User: The target is ubiquitin from Sulfolobaceae: MVKIVFEGPLSRQYGKSVEIYENSFYSIKAKLKDLGILNEKDEVKPGYIVLVGDKDIRLFTDDERVLFNNEIRVIPINHGG
The starting antibody Fv, numbered sequentially along each chain (H: heavy, L: light), is: VH: EVKLEESGGGLVQPGGSMKLSCATSGFIFNDNDMDWVRQSPEKGLEWVAEIDTEEFNYATYYAESVKGRFTISRDDSKRRVYLQMNTLRAEDTGIYYCTGVSNEINQLAYWGQGTLVTVSA VL: DVVMTQTPLSLPVSLGNQASISCRSSQSLLNSLGNNNLHWYLQKPGQSPKLLIYKASNRLSGVPDRFSGSGSGTDFTLKISRVEAEDLGVYFCSQSNGFEPTFGSGTKLEIK

Predicted complex (target, then binder):
Amino acid sequence: MVKIVFEGPLSRQYGKSVEIYENSFYSIKAKLKDLGILNEKDEVKPGYIVLVGDKDIRLFTDDERVLFNNEIRVIPINHGG
Amino acid sequence: EVKLEESGGGLVQPGGSMKLSCATSGFIFNDNDMDWVRQSPEKGLEWVAEIDTEEFNYATYYAESVKGRFTISRDDSKRRVYLQMNTLRAEDTGIYYCTGVSNEINQLAYWGQGTLVTVSA
Amino acid sequence: DVVMTQTPLSLPVSLGNQASISCRSSQSLLNSLGNNNLHWYLQKPGQSPKLLIYKASNRLSGVPDRFSGSGSGTDFTLKISRVEAEDLGVYFCSQSNGFEPTFGSGTKLEIK
């Protein structure tokens, strides 16, 4: 299982975390899309940063070994006016 | 018995600075995100700022109306939250509540009694 | 910003009668997890707001069962089945679906 953690104001929207059965980027991205964090092209929408451990999720393509010991963190970007 | 006690409010001129403090007890401070919410007759309740826990590197979040002027901080060893307010404006006038996010329900469940900030010439 | 509109602004009620307070949001508060991110607070005179109901219908521990929340999406209702004197004050709804939480302007529950 892999855990998606929601920081700051997002935790009031989604709770602190959700657990995903499969350790796969497919399952993680499907969940993030359902939550409205990714768009239809699997890109992170404006207003969010998504990390695997301490690195942006866009740095990873197919190497699911990184999911072994890392959480997925969703961080809201504080909006400018 | 959860207790949050704000201090540091008072009268200040526009353009001035003020630092609010919040002493907390009765819950595990280090596990809870902490917020400031203000209340005025003209604008009602307005969220101001949030600071996350050490696990999330004390990340901070601000309402657009205060971004760049206010700084939230916390001292986990003293179980205190602070709000540094700079470049104060008349519209910042209100009662400032120290609030905490309950881990069980993930909502603003802990509220202090508030401290009054008046920004007036 | 998500705008929260409460009606009525003032609600006079006789003790023992039912009270019903409406909250409408400018955007749906129903997320894909099936939660309505709408919450109800009571502010009694001279006190800070106190959370009563979270996620539309969940009573916080210690809140009497005469309080119930309902609704989904954009339209929500707080009902008090038998108003008691301790229930008087201003009721606020709030949303936690956006980056900034926002609050309704309040409904003052007062004795007729």

Model: Every structure and binding outcome discussed here is a computational prediction rather than a measurement.

User: The first mutant combines H:Gln107Arg, L:Asn31Ser and L:Asn37Thr. The glutamine hydrogen-bonds to the backbone of the target's Arg12, and both asparagines to that of its Gln13. What happens?

Model: It is predicted to bind worse than the starting design, and no reliable complex emerges. Disturbing those backbone bonds may be the cause, but no single substitution can be blamed.

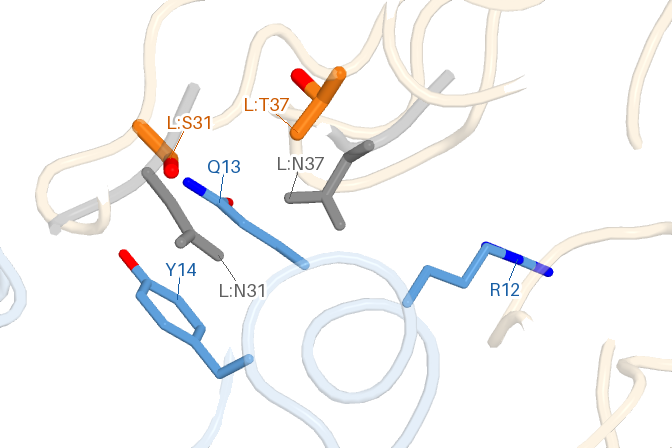
L:Asn31Ser and L:Asn37Thr near the target's Arg12, Gln13 and Tyr14, with old side chains gray, new ones orange and target residues blue. The close-ups each come from a single predicted structure, whose polar contacts are dashed; only those that persist from model to model count as bonds in the text.

User: What about H:Asp35Arg, in CDR-H1? The aspartate forms a salt bridge with the target's Arg12.

Model: That is predicted to be damaging. The binding geometry is uncertain, but the charge reversal probably turns attraction to Arg12 into repulsion.

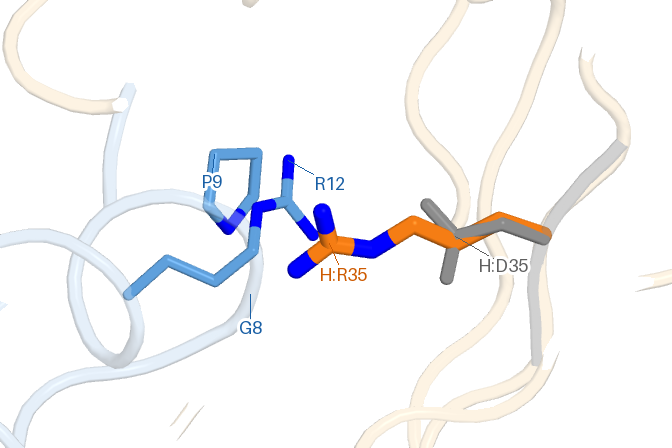
H:Asp35Arg overlaid on the earlier pose, with the target's Gly8, Pro9 and Arg12.

User: How does L:Asn31Met fare on its own, given the asparagine's bond from CDR-L1 to the target's Gln13 backbone?

Model: It ranks about level with the starting design, which is kept. Methionine cannot make the same side-chain bond, and without a trustworthy pose it is unclear what compensates.

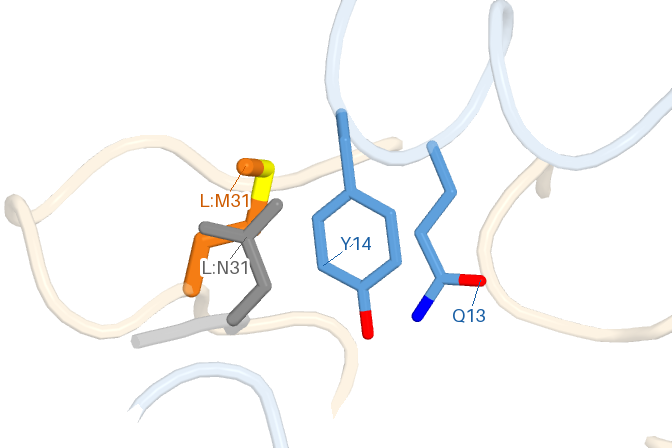
L:Asn31Met overlaid on the earlier pose, with the target's Gln13 and Tyr14.

User: In CDR-L3, L:Asn97 lies against the target's Gln13 and hydrogen-bonds to it through its own backbone. What does L:Asn97Gly do?

Model: It is predicted to be tolerated, without any gain. The new contacts are unresolved, but a bond made by the main chain could survive removal of the side chain.

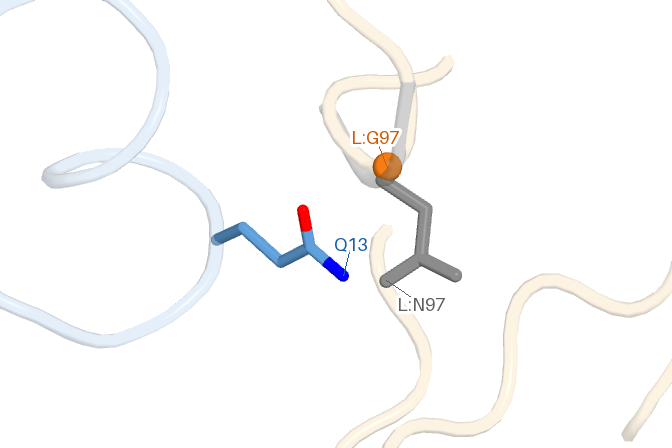
L:Asn97Gly beside the target's Gln13.

User: H:Asp52, in CDR-H2, bonds to the backbone of the target's Gly8 and sits near the like-charged Glu7. And H:Asp52Lys?

Model: This mutant ranks worse and has no dependable pose. A positive charge might seem to suit Glu7, but the long lysine may fit poorly beside Gly8.

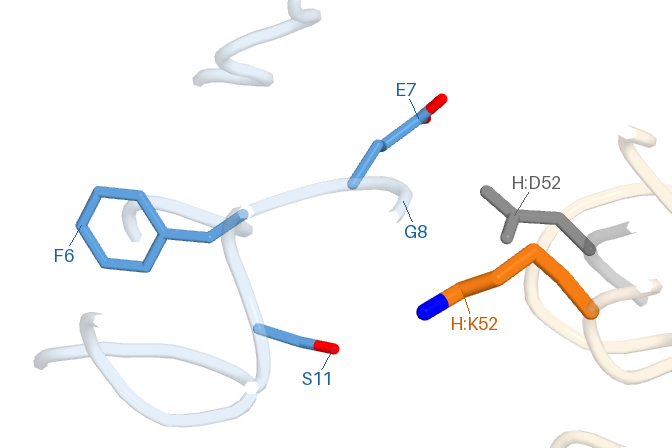
H:Asp52Lys with the target's Phe6, Glu7, Gly8 and Ser11.

User: What if L:Asn97Asp puts a charge at the position touching the target's Gln13?

Model: Predicted binding is about unchanged, so the starting design stays. The pose is again uncertain, though the glycine and aspartate results together suggest that this side chain matters little.

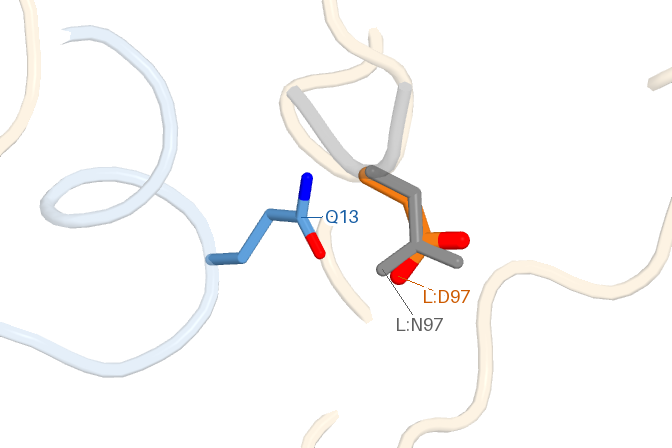
L:Asn97Asp beside the target's Gln13.

User: Consider L:Leu33Phe, L:Ser96Thr and L:Phe99Pro together. On the target, the leucine touches Tyr14 and Leu35, the serine bonds to Arg12's backbone, and the phenylalanine meets Pro76 and Asn78.

Model: The combination is expected to hurt, and the complex cannot be modelled reliably. Added bulk, lost aromatic surface or a proline-distorted loop could each contribute.

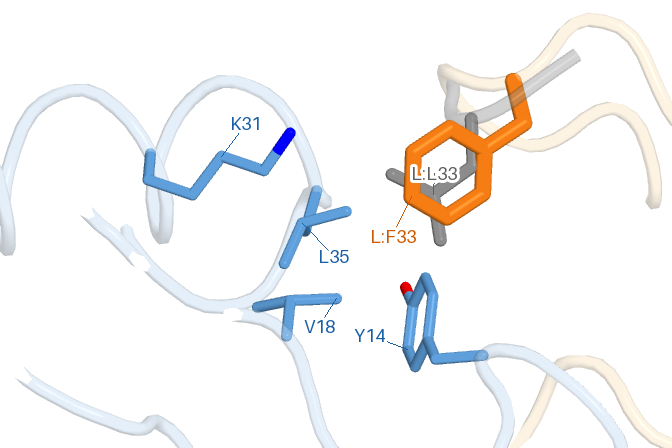
L:Leu33Phe with the target's Tyr14, Val18, Lys31 and Leu35.

User: L:Pro101, in CDR-L3, only grazes the target's Arg12. How does L:Pro101Leu compare?

Model: It is predicted to bind better and becomes the best design so far. Leucine rests against Arg12, probably because it reaches farther than proline. Arginine has a hydrocarbon stretch that can welcome a nonpolar neighbor.

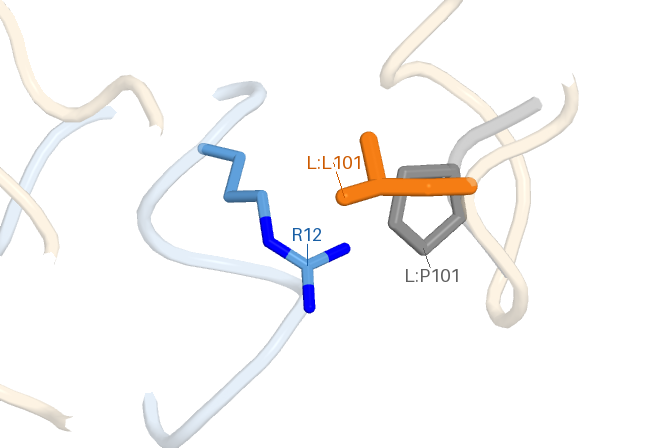
L:Pro101Leu beside the target's Arg12.

User: On that background, what does H:Asn106Tyr do? This CDR-H3 asparagine just brushes the target's Ser11, Arg12, Gly15 and Lys16.

Model: It is predicted to be advantageous, and joins L:Pro101Leu in the best design so far. The ring lies against Ser11 and Lys16, while H:Asp33 loses its salt bridge to Lys16. The added packing apparently outweighs that loss.

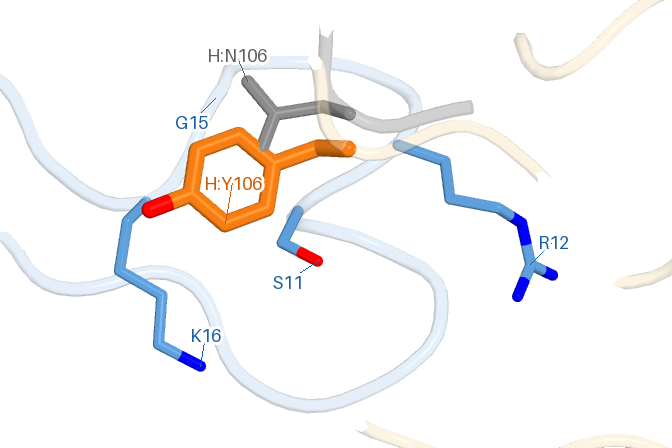
H:Asn106Tyr with the target's Ser11, Arg12, Gly15 and Lys16.

User: L:Phe99 now contacts the target's Pro9, Pro76, Ile77 and Asn78. What is the effect of L:Phe99Gln?

Model: The mutant ranks far worse than the best design so far. Glutamine bonds to Asn78's backbone but leaves the prolines and isoleucine, and L:Asn37 and L:Ser96 lose their bonds to the target backbone. A polar amide seems a poor replacement for a ring on this largely nonpolar patch.

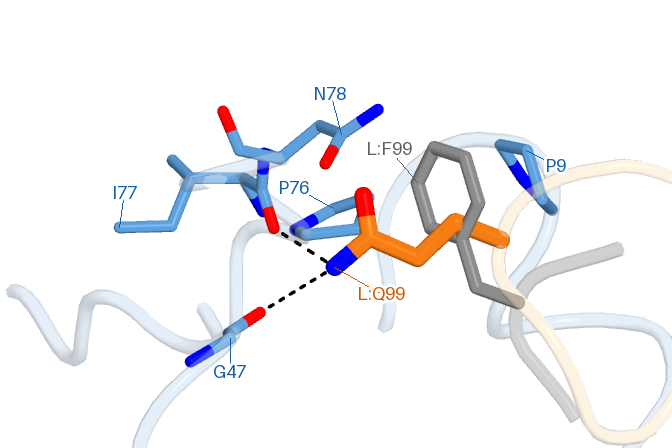
L:Phe99Gln with the target's Pro9, Gly47, Pro76, Ile77 and Asn78.

User: And H:Glu50Asn? This CDR-H2 glutamate touches the target's Gly8 and forms a salt bridge with Arg12.

Model: That is predicted to be tolerated, but is not carried forward. Asparagine gives up the salt bridge and touches Pro9 instead. Perhaps H:Asp35 supplies enough negative charge for Arg12.

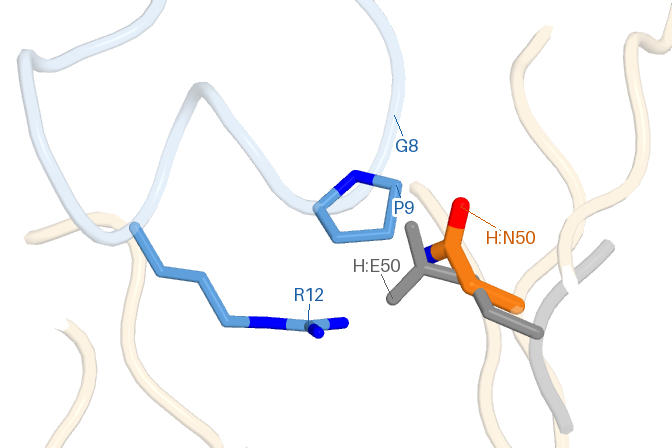
H:Glu50Asn with the target's Gly8, Pro9 and Arg12.

User: How about L:Phe99Val, at the position facing the target's Pro9 and Pro76 to Asn78?

Model: It is predicted to bind worse, though by less than the glutamine mutant. Valine keeps Pro9, Pro76 and Asn78 and gains a main-chain bond to Arg12, but misses Ile77. The L:Asn37 and L:Ser96 bonds disappear again, suggesting that size matters here as well as hydrophobicity.

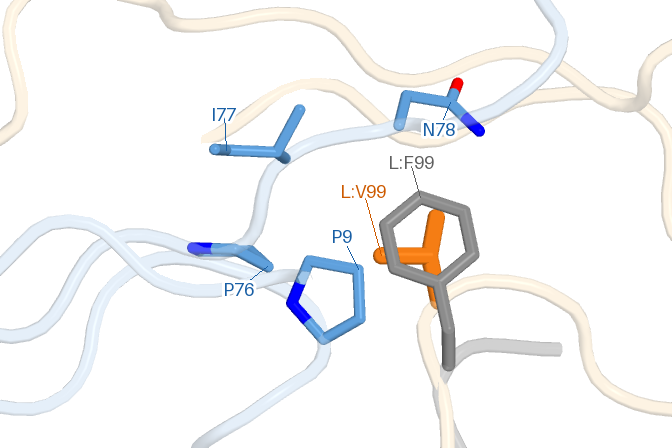
L:Phe99Val with the target's Pro9, Pro76, Ile77 and Asn78.

User: Take L:Leu33Asn, L:Asn37Phe and L:Ser96Asn together. The leucine touches the target's Tyr14 and Leu35, while the other two bond to the backbone at Gln13 and Arg12, respectively.

Model: This is predicted to be severely damaging, with no credible binding arrangement. It plausibly disrupts both nonpolar packing and backbone recognition, although the individual effects cannot be separated.

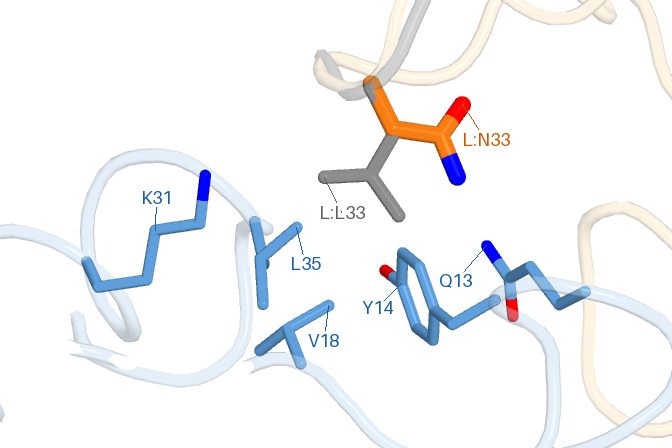
L:Leu33Asn overlaid on the earlier pose, with the target's Gln13, Tyr14, Val18, Lys31 and Leu35.

User: What happens with L:Asn31Leu, replacing the amide that bonds to the target's Gln13 backbone?

Model: It ranks worse. Leucine touches Gln13 without bonding to it, L:Asn37 loses its own Gln13 bond, and L:Leu33 comes away from Tyr14 and Leu35. The whole loop may be seated less well.

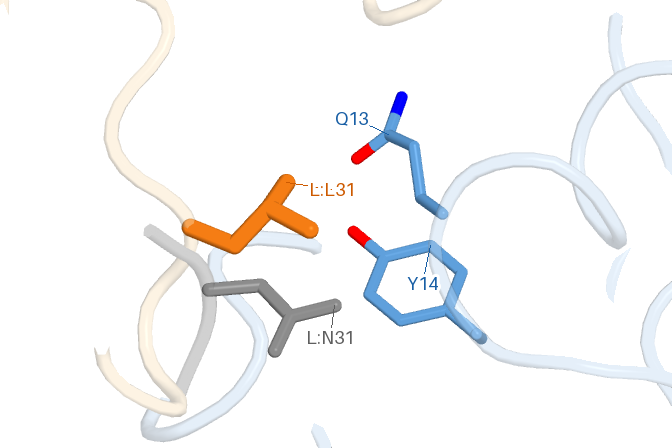
L:Asn31Leu with the target's Gln13 and Tyr14.

User: And L:Asn31Ile, at that same contact with the target's Gln13?

Model: It too is expected to hurt. Isoleucine touches Gln13, with the same losses at L:Asn37 and L:Leu33. Methionine was tolerated, albeit in the starting design, so the trouble may be branched nonpolar shapes as much as the missing bond.

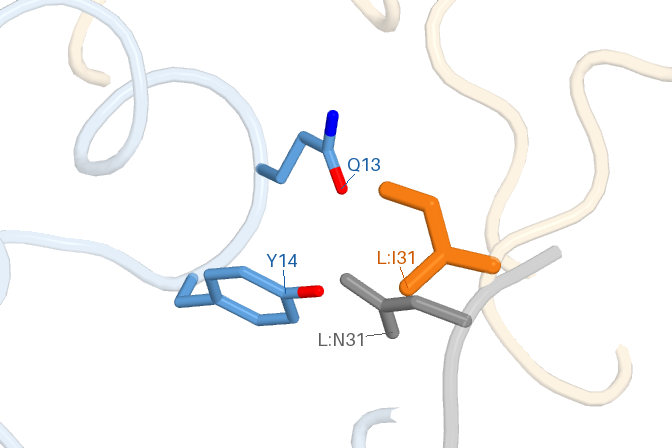
L:Asn31Ile with the target's Gln13 and Tyr14.

User: H:Asp52 still bonds to the backbone of the target's Gly8. How does H:Asp52Tyr do?

Model: The mutant is predicted to bind far worse, and its placement on the target is unresolved. Together with the lysine result, this hints at limited room for long or bulky side chains.

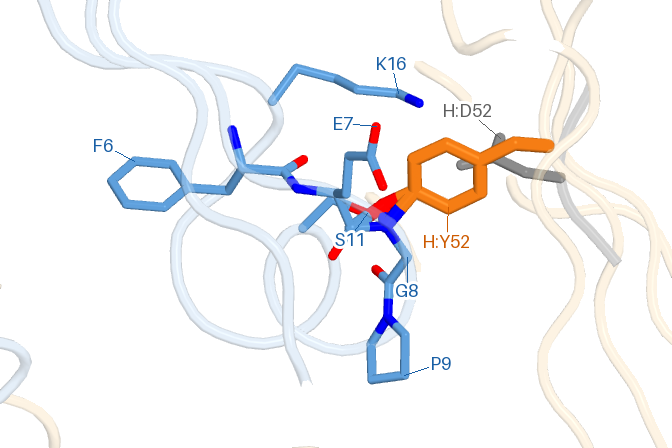
H:Asp52Tyr with the target's Phe6, Glu7, Gly8, Pro9, Ser11 and Lys16.

User: What about L:Leu33Lys, where the CDR-L1 leucine sits against the target's Tyr14 and Leu35?

Model: That is predicted to be damaging. Lysine only skims Tyr14, and L:Asn31, L:Asn37 and L:Ser96 lose their bonds to the target backbone. A charge probably suits this hydrophobic spot poorly. The H:Asp33 salt bridge to Lys16 returns, as in several other lower-ranked mutants, without rescuing the design.

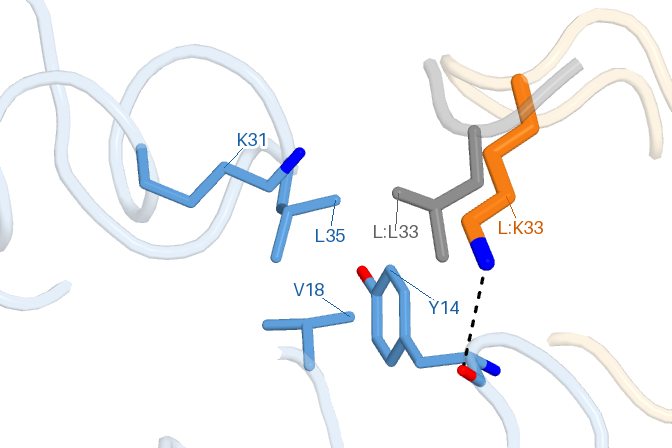
L:Leu33Lys with the target's Tyr14, Val18, Lys31 and Leu35.

User: Now combine H:Phe29Asp, H:Asp52Leu and H:Phe56Lys. H:Phe29 has no stable target contact, H:Asp52 bonds to the target's Gly8 backbone, and H:Phe56 touches its Val5, Glu7 and Lys16.

Model: This mutant ranks far better and becomes the best design so far. H:Leu52 rests on Gly8, H:Lys56 lies against Glu7, and H:Asp29 makes no lasting contact. The framework residues H:Tyr61 and H:Lys67 gain bonds to the backbone of the target's Pro76 and His79, respectively, while L:Phe99 leaves Pro76. Removing an acid near Glu7 and adding a base may improve the charge match, but no substitution can take the credit alone.

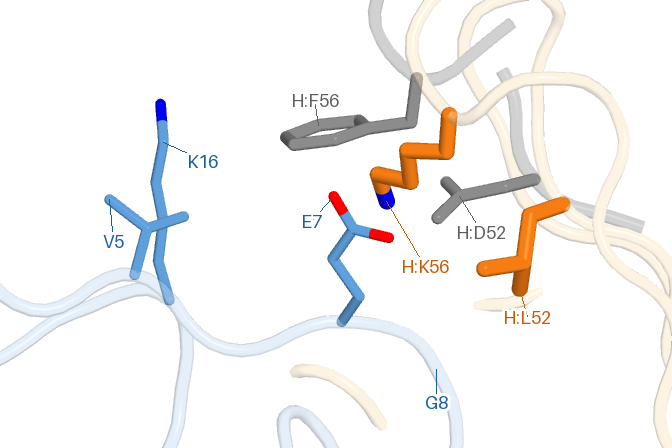
H:Phe56Lys and H:Asp52Leu with the target's Val5, Glu7, Gly8 and Lys16.

User: Which design is best overall?

Model: That last mutant, which is predicted to bind far better than the start and has a confidently modelled interface. It carries L:Pro101Leu, H:Asn106Tyr, H:Phe29Asp, H:Asp52Leu and H:Phe56Lys.

Its sequence is: VH: EVKLEESGGGLVQPGGSMKLSCATSGFIDNDNDMDWVRQSPEKGLEWVAEILTEEKNYATYYAESVKGRFTISRDDSKRRVYLQMNTLRAEDTGIYYCTGVSNEIYQLAYWGQGTLVTVSA VL: DVVMTQTPLSLPVSLGNQASISCRSSQSLLNSLGNNNLHWYLQKPGQSPKLLIYKASNRLSGVPDRFSGSGSGTDFTLKISRVEAEDLGVYFCSQSNGFELTFGSGTKLEIK

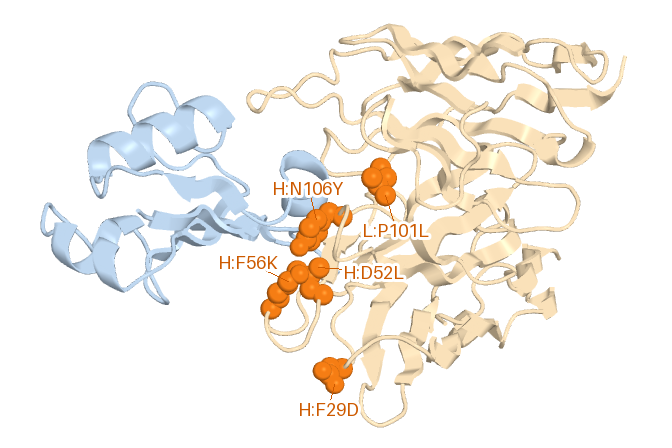
The whole final complex, with the target pale blue, the binder pale orange and side chains that differ from the start as orange spheres.

User: So what does this target want from a binder?

Model: The predictions favor a close hold on the target's Arg12 and Gln13. For Arg12, that means an acid at H:35 and leucine at L:101, while the acid at H:50 appears replaceable. The polar side chains H:Gln107, L:Ser96, L:Asn31 and L:Asn37 bond to the backbone of this stretch and are best kept, though most were changed only in groups. L:97 seems permissive.

Around that center, the predictions favor packing: leucine at L:33 for the target's Tyr14 and Leu35, phenylalanine at L:99 for Pro9 and Asn78, and tyrosine at H:106 for Ser11 and Lys16. Near Glu7 and Gly8 they favor leucine at H:52 with lysine at H:56, on evidence that also includes H:Phe29Asp. The framework residues H:Tyr61 and H:Lys67 hold the target's C-terminal stretch.

They argue against arginine at H:35, lysine or tyrosine at H:52, branched nonpolar residues at L:31, lysine at L:33, and a smaller or polar side chain at L:99.